# Nanobody mutations against a lipoyl-binding domain

The surface this nanobody covers is a largely nonpolar patch of strands and loops on a lipoyl-binding domain-containing protein from Ferroplasmaceae. All structures and binding effects here are computed predictions, not experimental findings.

Target sequence: MPSIWNFEELGKAVVTQWYVKEGDSVKEGDPVCQIMAAKVTVEVPSPVTGTVKKIMAEMNQEISPGDPLMDVE

Starting nanobody, the first lead: EVQLVESGGGLVQPGGSLTLSCAASGFTFPIYVMAWYRQAPGKKRELVAGINDQGDTDYMDSVKGRFTISRDNAKNSVYLQMNSLRAEDTAVYYCAALDMPSGRFNVYWGQGTLVTVSS

Backbone model:
């Protein structure tokens, strides 16, 4: 009965706070947002150095696996 | 290649204990959240416990006081100590790792380990 297992619901997270906005400069490792996942919070670092081009996950919006959080150039 | 490998499941009597282990390999970046989920036949998969990279933990209400999640960041491993087991704890237990290495939310799953609590 694989169709009765909703595996997608188990990977949901919420962005609780953004520390940056579109147009900001960031360095690799800078905290950019906080998320809550699996009942715990974690600070997300920028994976690269660049300029925040777009923030795609809104604060307090649920996100799913594969969803982009932000785009940096 | 990313892998999560669970172990430690088995058959146990009500009131008994088991320790589950999950070893993560193939990651080239920190794993920010590790968690245990479980899924019984005919039911939705549910979060059991989570732990972040700073060691903060939380649990579903029905397991608080009975289960303890812990992690060893140097080994990218997570553990679930299950005490005072009950029949309703019977499920396949899945380890999960959550990360964001490229600005995307990613979840990786193990294949699961069966826990059966029965007289």

Numbering runs sequentially along each chain and follows no antibody scheme.

## Y to H at position 32

The binder's Y32, in CDR1, rests against target V42 and P45. Does a candidate with histidine outperform the current lead?

No, predicted binding is on par, so tyrosine stays. Histidine touches the same pair, suggesting that either ring serves equally.

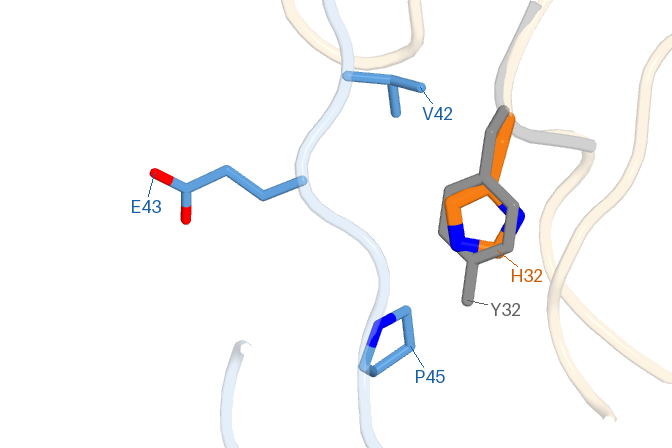
Y (gray) to H (orange) at position 32, with target V42, E43 and P45 in blue. Throughout, dashed lines are the polar contacts of just the one model drawn; some don't hold up in repeat predictions, and the text doesn't count them.

## D to S at position 53

The binder's D53, in CDR2, only grazes target V42. What does serine do to affinity?

Nothing meaningful; modelled affinity holds steady and the lead stands. Serine makes no lasting contact, and binder Y37 loses its hydrogen bond to the target's L10 backbone, apparently at little cost.

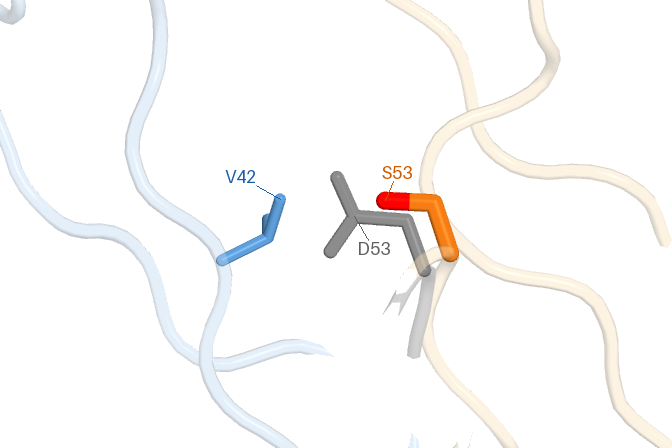
D to S at position 53, with target V42.

## S to N at position 102

The binder's S102, in CDR3, brushes target P47. In short, what should asparagine do to binding?

It is expected to have no real effect, leaving the lead unchanged. Asparagine also only skims P47, so the position seems peripheral.

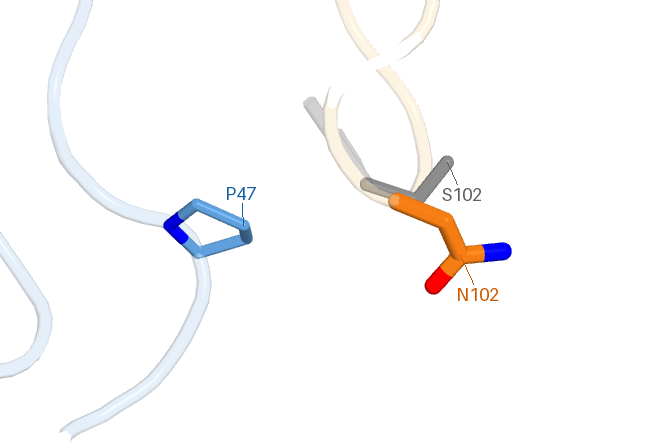
S to N at position 102, with target P47.

## D to N at position 58, F to L at position 105

The binder's D58, in CDR2, meets target K39. Its F105, in CDR3, nestles among target G11 to A13 and I63 to P65, with backbone hydrogen bonds to G66 and D67. How does this pair of mutations rate?

Very harmful, by prediction, and no reliable bound arrangement emerges. Leucine may underfill the ring's pocket, though losing the negative charge beside K39 could also matter.

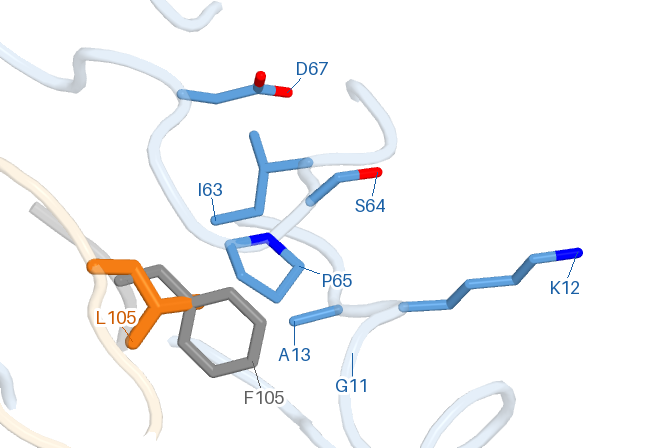
F to L at position 105, with target G11 to A13 and I63 to P65.

## V to Y at position 33, D to V at position 53

The binder's V33, in CDR1, lies against target V40 and V42, while its D53 grazes V42. Does this candidate beat the current lead?

No, it is predicted to underperform by far, and its placement is uncertain. Tyrosine may crowd the target's valines, but neither mutation is isolated.

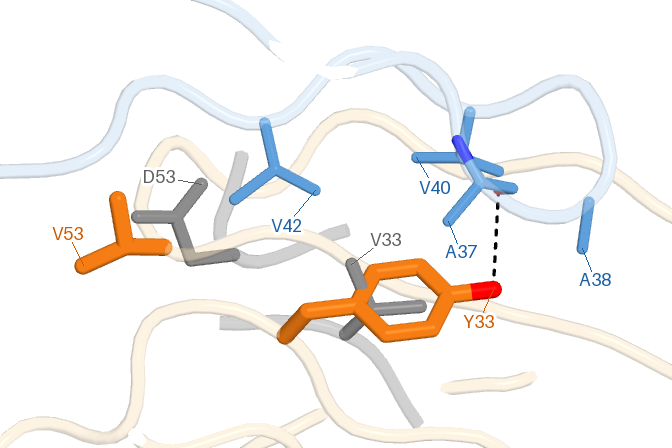
V to Y at position 33 and D to V at position 53, with target A37, A38, V40 and V42.

## Y to I at position 32, G to I at position 103

The binder's Y32 touches target V42 and P45; its G103, in CDR3, shares a backbone hydrogen bond with target L69. What do two isoleucines do to affinity?

Computed affinity holds steady, and neither is kept. I32 retains only V42, which binder N52 now also touches. I103 preserves the hydrogen bond and adds packing against target P47, L69 and M70. Gains and losses may cancel, or each may be small.

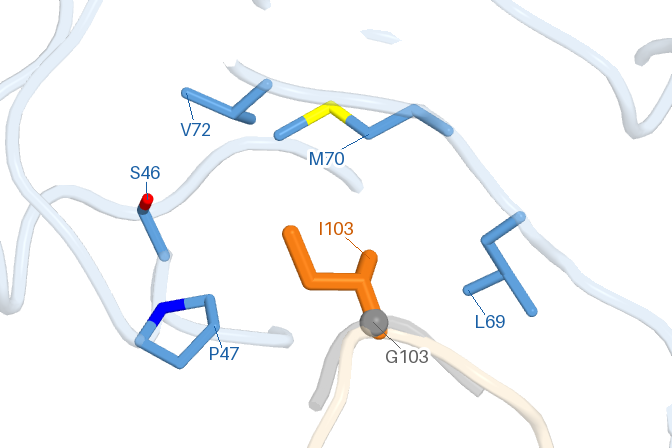
G to I at position 103, with target P47, L69 and M70.

## Y to L at position 32

The binder's Y32 still sits against target V42 and P45. What is the expected effect of leucine?

It is expected to enhance binding greatly, and this candidate becomes the current lead. Leucine keeps both contacts and reaches target V44, while binder N52 gains V42. Its size and shape probably suit this nonpolar strand, outweighing the loss of binder Y37's hydrogen bond to target L10 and binder M100's contact with target I35.

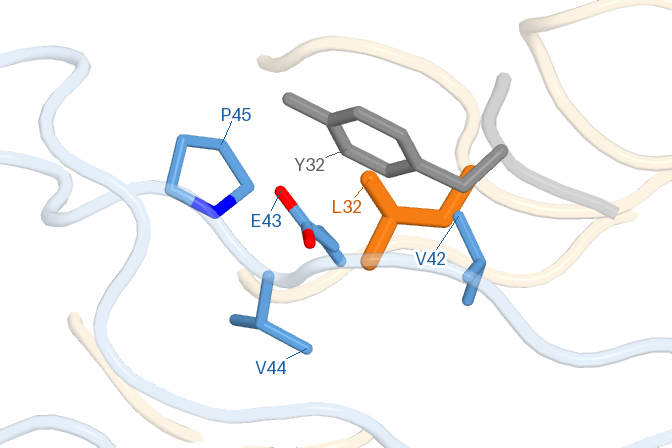
Y to L at position 32, with target V42 to P45.

## L to F at position 98, S to N at position 102

In the binder's CDR3, L98 scarcely reaches target A37, and S102 brushes target P47. How do these mutations rate?

Beneficial in the model, and both join the current lead. F98 presses against target G11, A37 and A38, although binder W109 leaves target L10. N102 still only skims P47 and is neutral alone in the starting design, so the ring filling spare room is the likelier cause.

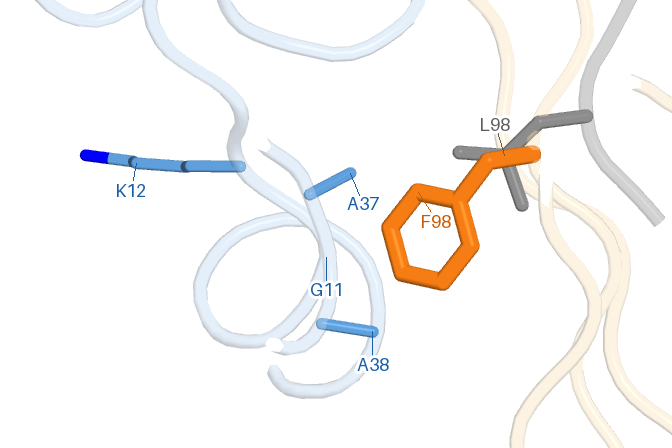
L to F at position 98, with target G11, K12, A37 and A38.

## I to Y at position 51, N to S at position 106

The binder's I51, in CDR2, lightly touches target V40; its N106, in CDR3, grazes target P65 and G66. Does this candidate outperform the current lead?

No, it is predicted to underperform. Y51 remains marginal at V40, and S106 has no stable contact. These small differences do not explain the decline.

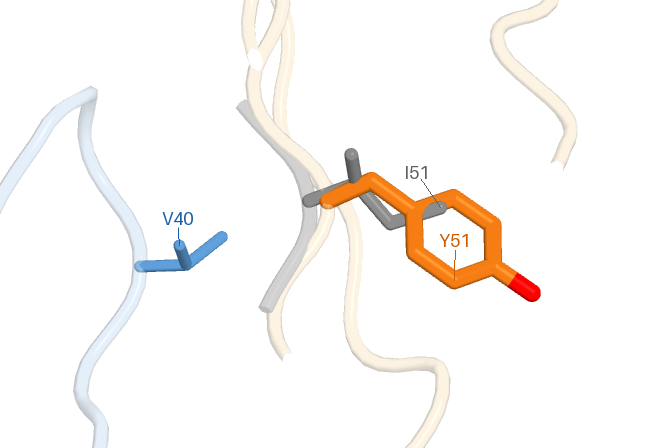
I to Y at position 51, with target V40.

## G to Y at position 50, N to L at position 52

In the binder's CDR2, G50 skims target A38 and V40. Nearby N52 contacts target V40 and V42 and hydrogen-bonds to the T41 backbone. What do these mutations do to affinity?

They lower predicted affinity sharply, leaving no trustworthy model of the complex. Tyrosine may not fit glycine's space, and leucine's side chain cannot hydrogen-bond; either could be responsible.

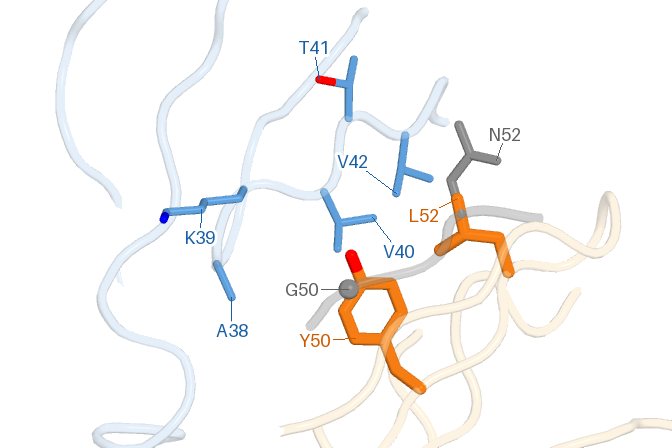
G to Y at position 50 and N to L at position 52, with target A38 to V42.

## N to V at position 52, F to W at position 98

The binder's N52 bonds to target T41 between V40 and V42, and its F98 covers target G11, A37 and A38. What effect should this pair have?

It is expected to diminish binding. V52 keeps the packing but loses the hydrogen bond. W98 retains its contacts and bonds to the G11 backbone, while binder F29 and W109 pick up target P47 and L10, respectively. The lost bond or tryptophan's bulk may outweigh these additions.

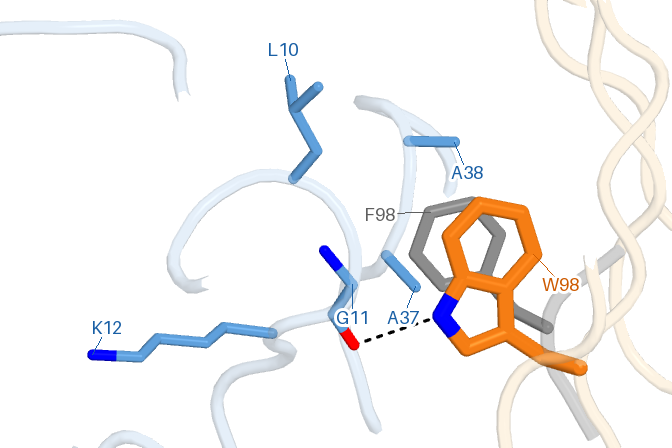
F to W at position 98, with target G11, A37 and A38.

## L to Q at position 32, G to A at position 50

In the current lead, L32 leans on target V42, and G50 skims target A38 and V40. How does this candidate rate?

Harmful to binding, the model suggests. Q32 keeps V42 and A50 settles against A38 and V40, but binder N52 loses V42 and binder M100 loses target L69. Polar glutamine may suit the strand poorly, or alanine may nudge the binder outward.

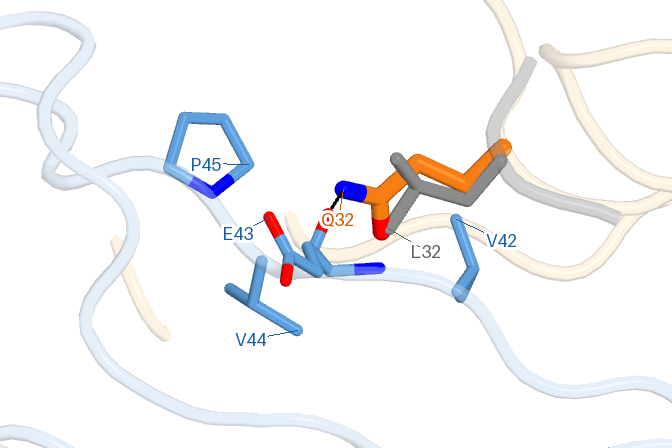
L to Q at position 32, with target V42 to P45.

## L to I at position 32, R to H at position 104

The binder's L32 touches target V42. Its R104, in CDR3, lies along target P68 and hydrogen-bonds to the G66 backbone. Does this candidate surpass the current lead?

No, modelled binding is weaker. I32 keeps V42, and H104 touches target D67 and P68 without the hydrogen bond. Although binder F105 gains target I35 and binder W109 regains target L10, the missing bond or isoleucine's different branching may cost more.

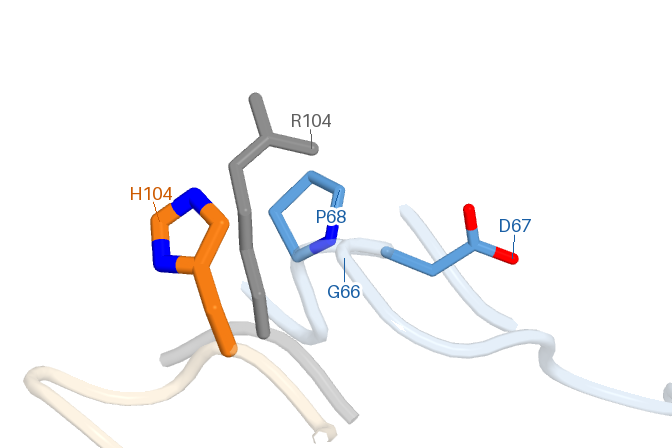
R to H at position 104, with target G66, D67 and P68.

## V to W at position 33

The binder's V33 sits against target V40 and V42. What does tryptophan do to affinity?

It lowers computed affinity greatly. W33 keeps both contacts, adds target I35 and A37, and bonds to the A37 backbone; binder W109 regains target L10. These gains do not explain the drop, but the large ring may strain a site sized for valine.

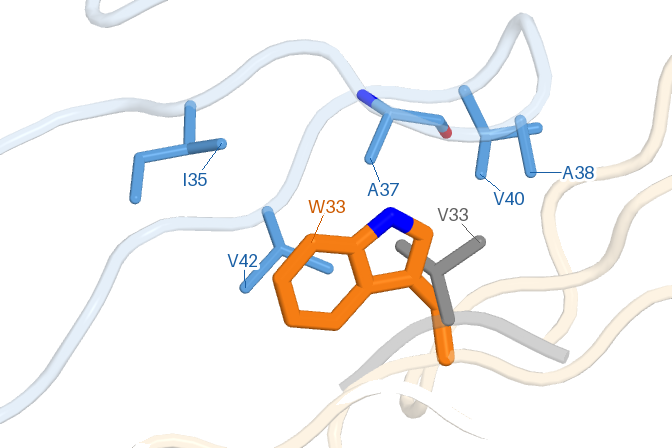
V to W at position 33, with target I35, A37, V40 and V42.

## T to L at position 57

The binder's T57, in CDR2, just reaches target V40. What is leucine's expected effect?

Essentially none is expected, and the lead stands. Leucine likewise only grazes V40, suggesting an edge position, though binder N52 loses its packing there.

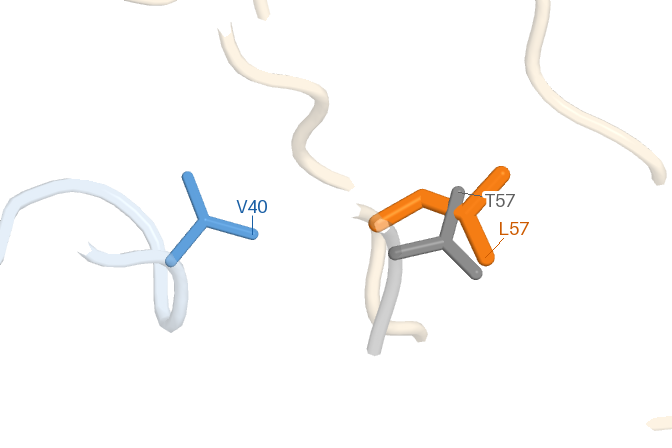
T to L at position 57, with target V40.

## M to V at position 100

The binder's M100, in CDR3, contacts target I35, V44 and L69 in the current lead. How does valine rate?

Beneficial, by prediction, and this candidate takes the lead. Valine gives up I35 but holds V44 and L69, and binder L32 again reaches V44. The shorter side chain may let both binder residues fit more snugly.

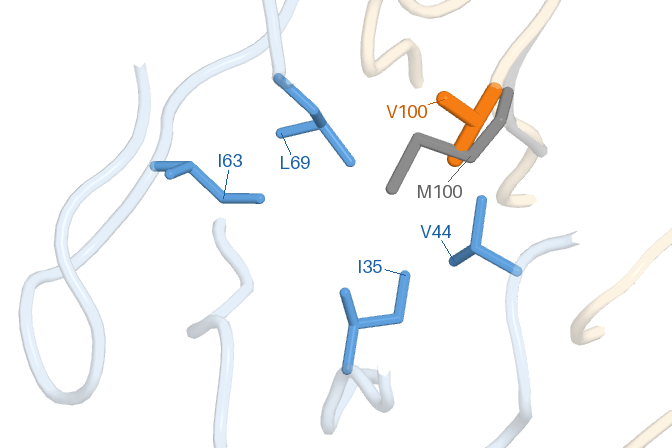
M to V at position 100, with target I35, V44, I63 and L69.

## L to Y at position 32

The binder's L32 now touches target V42 and V44. Does restoring tyrosine outperform the current lead?

No, it underperforms in the model. Tyrosine trades V44 for target P45, and binder N52 loses V42. The flat ring probably fits the strand less well.

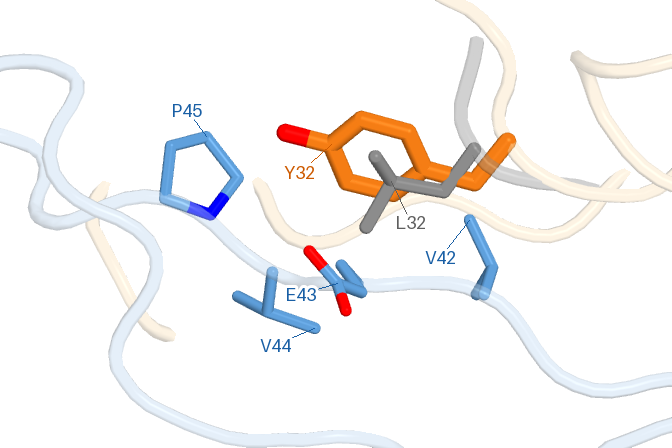
L to Y at position 32, with target V42 to P45.

## L to W at position 32

With the binder's L32 against target V42 and V44, what does substituting tryptophan do to affinity?

It lowers predicted affinity. Tryptophan keeps both contacts and adds target P45, while binder N52 loses V42. Reaching V44 is apparently not enough; shape seems to matter too.

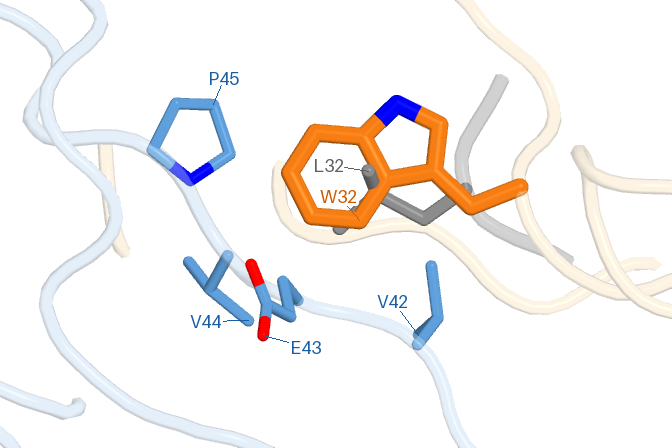
L to W at position 32, with target V42 to P45.

## D to G at position 56, V to Y at position 100

The binder's D56, in CDR2, brushes target V40, and its V100 meets target V44 and L69. What should these mutations do?

They are expected to diminish binding. G56 remains marginal, Y100 adds target P47, and binder R104 gains target D67. Tyrosine may be too bulky, or glycine may loosen CDR2.

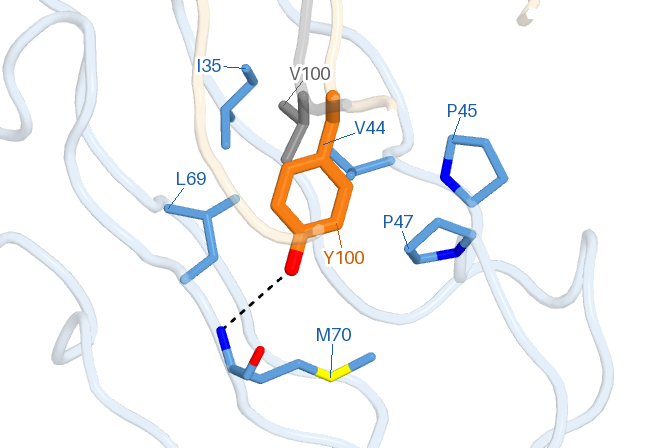
V to Y at position 100, with target V44, P47 and L69.

## What this target wants from a binder

The best candidate carries Y to L at position 32, L to F at position 98, M to V at position 100 and S to N at position 102. It is predicted to bind far better than the start, through a confidently modelled interface.

Final sequence: EVQLVESGGGLVQPGGSLTLSCAASGFTFPILVMAWYRQAPGKKRELVAGINDQGDTDYMDSVKGRFTISRDNAKNSVYLQMNSLRAEDTAVYYCAAFDVPNGRFNVYWGQGTLVTVSS

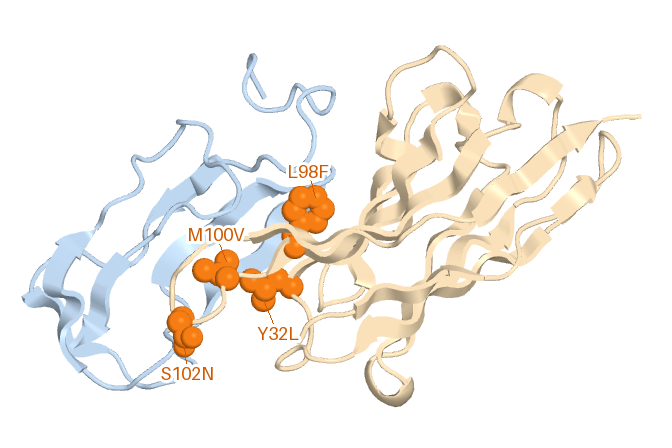
The final complex, with the target pale blue, the binder pale orange and side chains that differ from the start as orange spheres.

The predictions favor moderately sized aliphatic side chains at binder L32, V33 and V100, facing target V40, V42, V44 and L69. They favor phenylalanine at binder position 98, against target G11, A37 and A38, and at 105, between the target loops around K12 and S64.

The preferred candidates also keep hydrogen bonds to the target's backbone: from the side chains of binder N52 and R104 to T41 and G66, and from the CDR3 backbone to G66, D67 and L69. In the binder's framework, Y37, R45 and W109 surround target L10, and K44 forms a salt bridge with target E8.

Binder positions 53, 57 and 102 tolerate the single mutations tried. The predictions argue against large rings at 32 and 33 and, less certainly because those mutations come in pairs, against tyrosine at 50 or 100 and replacing N52, R104 or F105. Overall, they favor a good fit over simply adding contacts.